Reshaping a minibinder against the protein Q9ZU90

The binder covered a largely hydrophobic helical surface near the N-terminus of the target, UniProt Q9ZU90, and reached across to a loop-rich patch near its C-terminus. All structures and outcomes here were predicted computationally, and none was measured in an experiment.

Target sequence: MKTELEEEEEEEWRSVHEVLLIVLPYLHSLFELLSMIRVSRSLRDAIRDETALWTKLVIEPPLSSRLTDDILSEFSSKSAGKLKTLILRQCLMVTNKGLRRVVDANPLITKIIVPGCSGLTPEGIMECVESLSKNNHKLETLHINGVNGFTKQHLSALYTYLSSEGTIDLEVCPKCDEVRMIPSCSRESCNQKQRKCRGCWLCIPRCAECAVCLVGSDTESQEAACGNDDVLCLECWLVLPKCRFCNKPYCTNHSSRRHEIAITDAASRPSFECEACYYRAGTNPYEVDYQI

Starting binder, 100 residues: TDQERINDYMQEANELQDEGNYELAVLMFFLAIFISREHNDKTMVAQIYNRLATLFSQMGNHELAIWWYMFALDVATELGDQETIQDVRDELERIKSQHE

Here is the predicted structure of the unmutated complex.
Amino acid sequence: MKTELEEEEEEEWRSVHEVLLIVLPYLHSLFELLSMIRVSRSLRDAIRDETALWTKLVIEPPLSSRLTDDILSEFSSKSAGKLKTLILRQCLMVTNKGLRRVVDANPLITKIIVPGCSGLTPEGIMECVESLSKNNHKLETLHINGVNGFTKQHLSALYTYLSSEGTIDLEVCPKCDEVRMIPSCSRESCNQKQRKCRGCWLCIPRCAECAVCLVGSDTESQEAACGNDDVLCLECWLVLPKCRFCNKPYCTNHSSRRHEIAITDAASRPSFECEACYYRAGTNPYEVDYQI
Amino acid sequence: TDQERINDYMQEANELQDEGNYELAVLMFFLAIFISREHNDKTMVAQIYNRLATLFSQMGNHELAIWWYMFALDVATELGDQETIQDVRDELERIKSQHE
């Protein structure tokens, strides 16, 4: 009689198709799917035959930079009109026309998430949402932060097309009266229903990393290396990697600006040089201090 | 535990990759990624991205290998992981020199 371990070792993994069906619900982007298509003909054929896979289309970096309206139409056509969730992150080459084609071909879409798609306009978004509202269909989610030019009239009209529990990631900022994204604040003292810190990123100073508000006499802000007067809460400042020379961290979104420093001491923690310190060293070599 | 599941998927994926069974190796790597992302284990995510890059390089798909290395580099830079950053940059330079 085989042991449980021996049974697992002799148990052939399920067919590629069976494992693929387990994996598919968890895929986050089209790039992951396209990568699997390039592995083998068997995997490509299994993916092609599984139309339920294509109810969610996610395109994000790195593919976002190459996505044109025509390519978007090609990929969305694989859903055979059954697409329900469309997520386009930073797809700068997608226009109102390209989005409209996808929406017209996929009347079942309930989620449109297009952050950073600056080729879109409020009018283009309105046209798409109006098109989807036909036949008593209700949009559930509309994330449009990064599309410039939304007015209160646009926002009001958009809500008439959403389901009763539908959400839009923009609202009227209570501080400046502009249509903006209002970040959530995770501070215990700011509970979601308390309105002391409700305001857009321009009106309420916030941690560049976690978005908690930095207003009030009992909050402290720490300077970030990110520039543009970005600041951090103490908790994020304490955990983020710091510039070896000025002791300022980058937030996660700006972490690519780090200049790595060769580690010559095994006891040294990983460190970097921020852009400001890097260029200051280049302009004044006699004052550079690489050690603390 | 989830950490044990990640380790099991990674071990199986590495063995499958060594055997040339890239179909199942990729799927095992993705199962490990999903758990790692759920736990915000960015160190493991970077390792898996690096393994996917080597897998596509072994298959001769250098375009995908470069993209997966760039994903690994992004995460390693976020973490400040100098050793991984240098390893990935060395691999990217190697691939680019082979295509020049």

Binder helix 2 lay along target V16, V19, L20 and V23, helix 4 covered target F31 and P62, and helix 5 reached target E260. Each trial was compared with the reference, meaning the best design up to that point.

Trial 1 made the replacements F30→M/M70→R. Binder F30 rested against target E32 and M36, while M70 had no lasting contact. Under this pair, predicted binding was essentially unaffected. M30 kept the same partners, although the pose shifted and binder F34 left target V23 and L27. The starting design remained the reference.

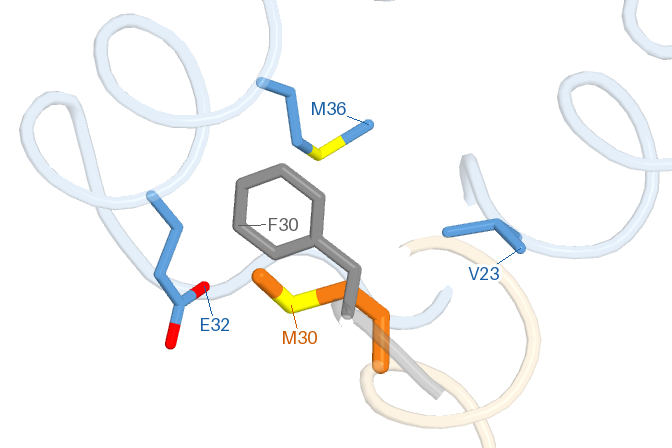
F30→M beside target V23, E32 and M36, with the old side chain gray, the new one orange and target residues blue. The close-ups each come from a single predicted structure, whose polar contacts are dashed; only those that persist from model to model count as bonds in the text.

Trial 2 was M70→R/Q82→I. Of the two old residues, only Q82 had steady partners, target E260 and I263. All told, this variant was predicted to bind slightly more strongly, and it became the reference. I82 met target R269 and P270, while R70 made no stable contact. A nonpolar side chain may suit the proline ring, but neither replacement was isolated.

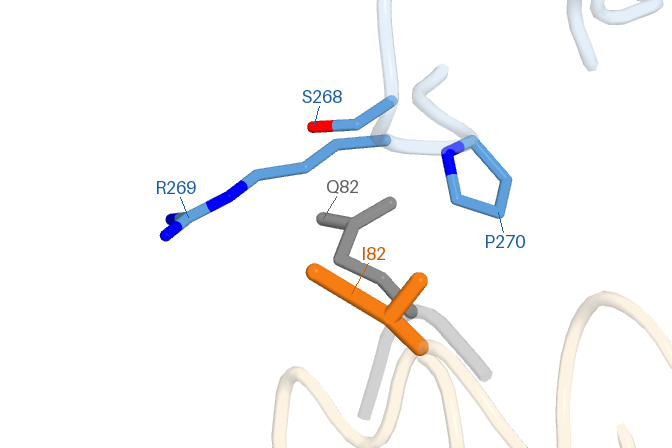
Q82→I near target S268, R269 and P270, with the old binder overlaid on the new pose.

Trial 3 tried T77→D/I82→Q. Binder T77 touched target R258, and I82 touched target R269 and P270. One would expect this variant to bind about as tightly as the reference, which stayed in place. Q82 kept both partners. D77 formed a backbone hydrogen bond with target R258 but put its negative charge near target E260, so the two effects may have cancelled.

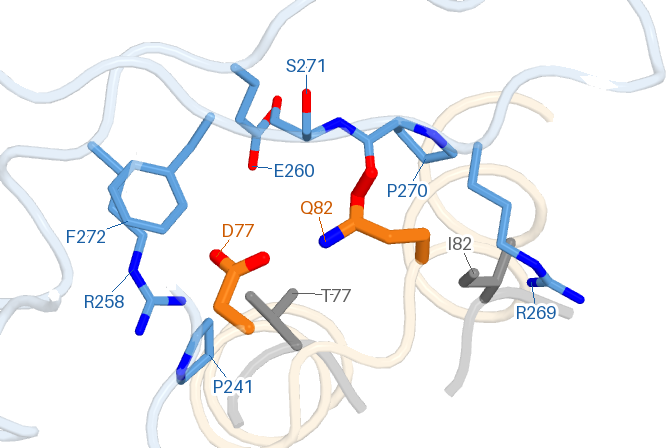
T77→D/I82→Q among target residues including R258, E260, R269 and P270.

Trial 4 was D74→Y/I82→Q. Binder D74 had no regular partner, and I82 lay against target R269 and P270. Under these replacements, modelled binding was worse, and they were dropped. Y74 reached target P61 and P62, Q82 retained only target P270, and binder R89 no longer nestled against target E260. The added aromatic contact brought no net benefit, though the loss could not be assigned to either replacement.

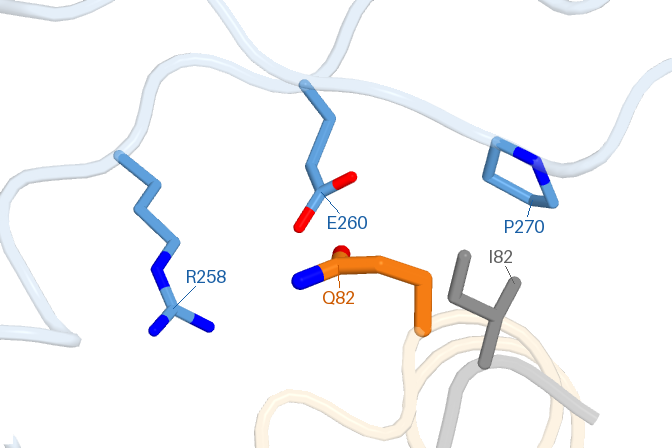
I82→Q near target R258, E260 and P270, with the old binder overlaid on the new pose.

Trial 5 made Q86→R, at a helix 5 position without steady target contact. Overall, the variant was computed to bind much as before and was not kept. R86 only grazed target I263 and A266, probably too lightly to matter.

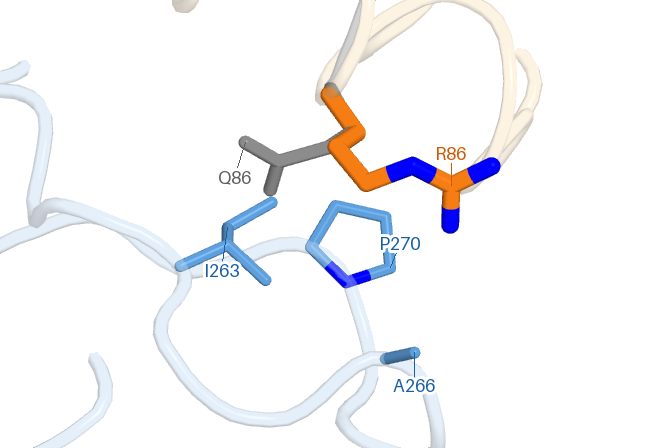
Q86→R with target I263, A266 and P270.

Trial 6 combined E38→R/I82→Q. Binder E38, in helix 2, had no persistent partner, whereas I82 met target R269 and P270. The variant would be expected to match the reference, and it was set aside. R38 found no partner either, and Q82 still touched target P270. This suggested that isoleucine held little advantage over glutamine.

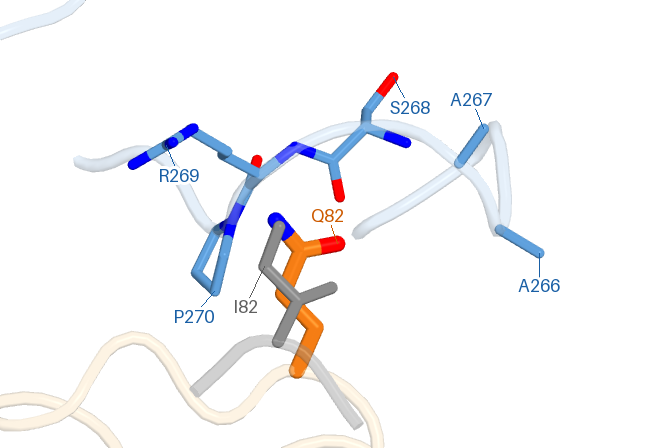
I82→Q beside the target stretch from A266 to P270.

Trial 7 made the single replacement I82→F, at that same contact with target R269 and P270. Under I82→F, predicted binding was slightly better, and this became the reference. F82 settled against target P270. Aromatic faces often pair well with proline rings, which could explain the small gain.

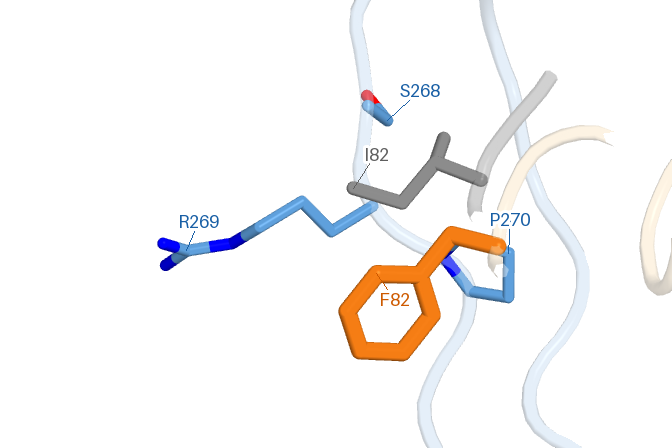
I82→F with target S268, R269 and P270.

Trial 8 was V26→L/F82→Q. Binder V26, in helix 2, touched target V39, and F82 touched target P270. Taken together, the replacements gave far weaker predicted binding and were discarded. L26 contacted target M36 as well as V39, Q82 merely brushed target E260, and binder R89 lost its salt bridge to that glutamate. The larger leucine may have crowded a snug interface and displaced helix 5, but it was never tried alone.

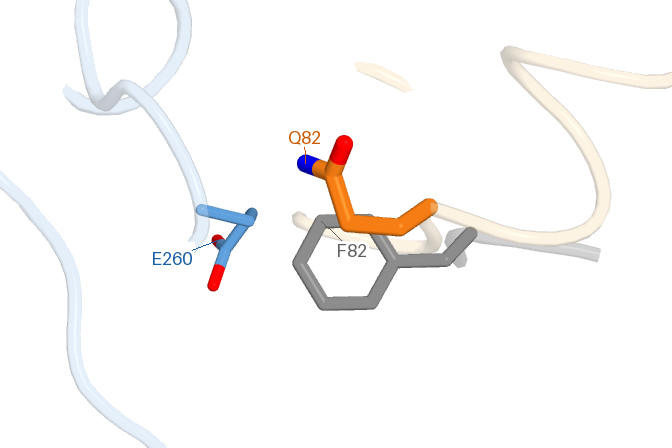
F82→Q near target E260, with the old binder overlaid on the new pose.

Trial 9 tried R70→K/F82→Q. Binder R70 lacked a steady partner, while F82 leaned on target P270. One would expect about the same affinity from this variant, so the reference stood. K70 also stayed free, and Q82 held on to target P270. Losing the phenylalanine was apparently tolerable here, which cast more suspicion on V26→L in the previous trial.

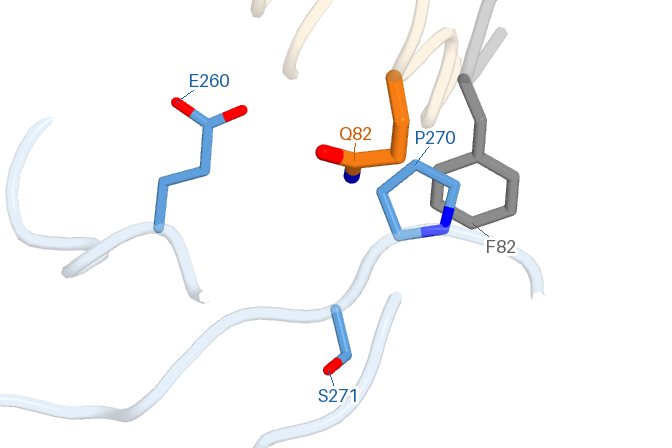
F82→Q with target E260, P270 and S271.

Trial 10 made M59→L/L64→F. Binder M59, in helix 3, touched target V39, and L64, in helix 4, touched target F31, S35 and R38. Under this pair, computed binding hardly changed, and neither replacement was adopted. L59 kept target V39 and F64 added target L34, while binder R89 lost its salt bridge to target E260. Gains and losses may have balanced.

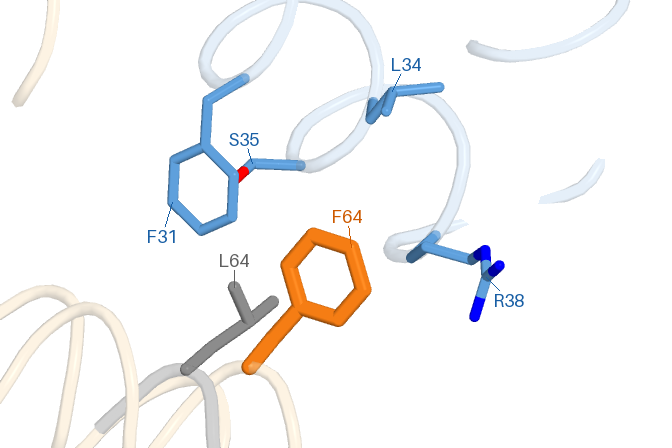
L64→F with target F31, L34, S35 and R38.

Trial 11 was R70→L/F82→Q, again changing the unengaged arginine and the ring that met target P270. On balance, the variant was predicted to bind more weakly and was rejected. L70 touched target Y290, Q82 only skimmed target P270 and S271, and binder L64 lost target S35. The contrast with trial 9 suggested that position 70 preferred a positive side chain to leucine, though the contacts did not show why.

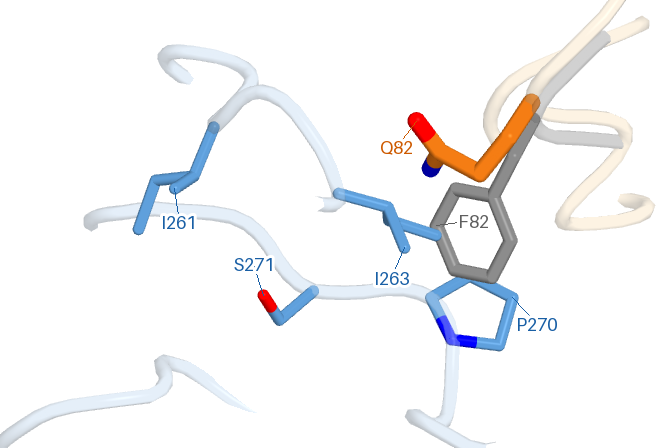
F82→Q near target I261, I263, P270 and S271, with the old binder overlaid on the new pose.

Trial 12 combined L24→M/L64→F/W67→Y/F71→L. Binder L24 touched target V16 and V19, L64 touched target F31, S35 and R38, and both W67 and F71 touched target F31 and P62. One would expect this variant to bind more tightly than the reference, and all four replacements were carried forward. M24 and L71 kept their predecessors' partners, and F64 added target L34. Y67 retained the old contacts, reached target L63 and hydrogen-bonded to target R66. Further along, binder T77 gained contact with target S255 and a backbone hydrogen bond to target R258.

Redistributing bulk around target F31 may have seated helix 4 better, with tyrosine offering both a ring and a polar tip. No single replacement could take the credit, and L64→F had brought no gain alongside M59→L.

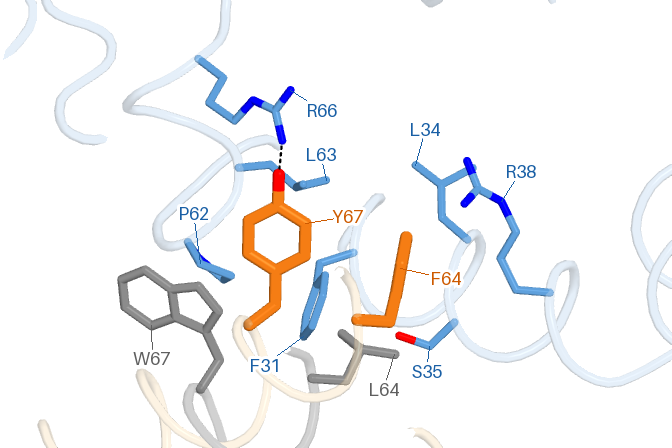
L64→F/W67→Y among target residues including F31, L34, P62, L63 and R66.

Trial 13 made M59→Y, where the methionine rested on target V39. Under M59→Y, modelled binding was about the same, and methionine stayed. Y59 kept that contact and hydrogen-bonded to the valine's backbone, but binder V26 and L27 lost target M36, perhaps offsetting the new bond.

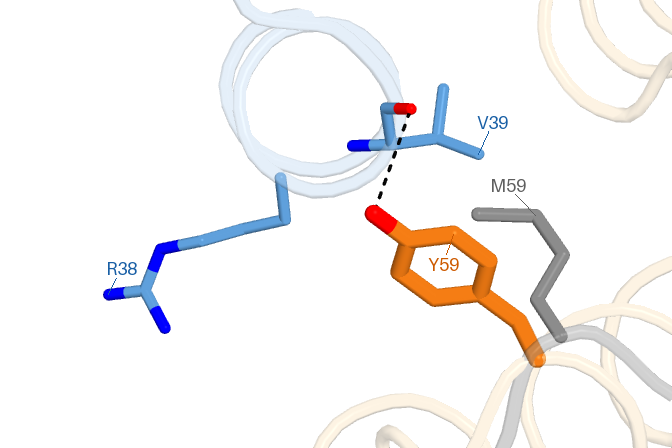
M59→Y with target R38 and V39.

Trial 14 tried L27→I. Binder L27 sat among target V16, V19, L20, V23 and M36. All told, the variant was predicted to bind about as strongly, and leucine was retained. I27 kept only target V19 and L20, while binder Y9 and I35 picked up target E9 and L5, respectively, which may have compensated.

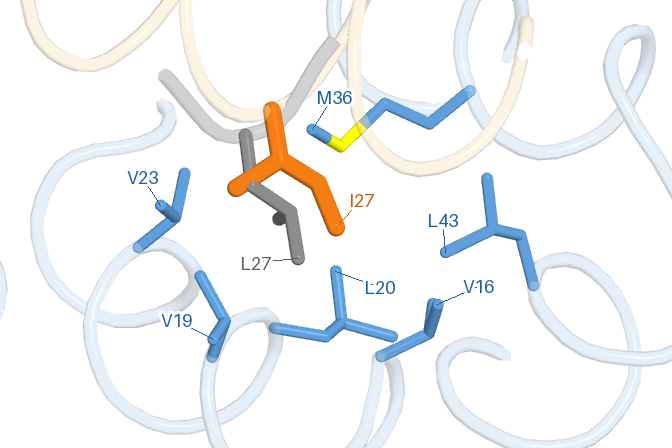
L27→I with target V16, V19, L20, V23, M36 and L43.

The best design came from trial 12. It carried L24→M/L64→F/W67→Y/M70→R/F71→L/Q82→F and was predicted to bind far better than the start, with a confidently modelled interface.

Final binder: TDQERINDYMQEANELQDEGNYEMAVLMFFLAIFISREHNDKTMVAQIYNRLATLFSQMGNHEFAIYWYRLALDVATELGDFETIQDVRDELERIKSQHE

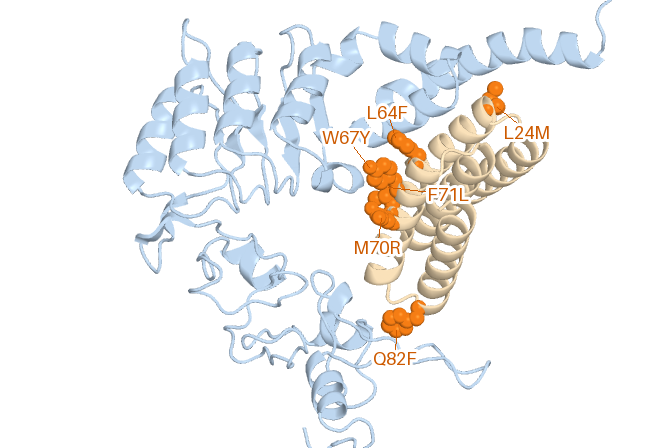
The final complex, with the target pale blue, the binder pale orange and side chains that differ from the start as orange spheres.

The predictions favored a hydrophobic face on binder helix 2, with M24, V26, L27, F30, L31 and F34 covering the target's N-terminal helices, and binder F56 and M59 meeting target V39. Around target F31 and P62, they favored binder F64, Y67, W68 and L71 as a set. Phenylalanine at binder position 82 offered a small advantage over isoleucine beside target P270. Polar links completed the interface, with binder E23, Y67 and W68 hydrogen-bonding to target S40, R66 and S35, and binder R37, E63 and R89 forming salt bridges with target E32, R66 and E260, respectively.

The predictions argued against leucine at binder position 26 or 70 and tyrosine at 74, although each was seen only alongside glutamine at 82. All three reached new target residues, so extra contact alone was a poor guide to predicted affinity.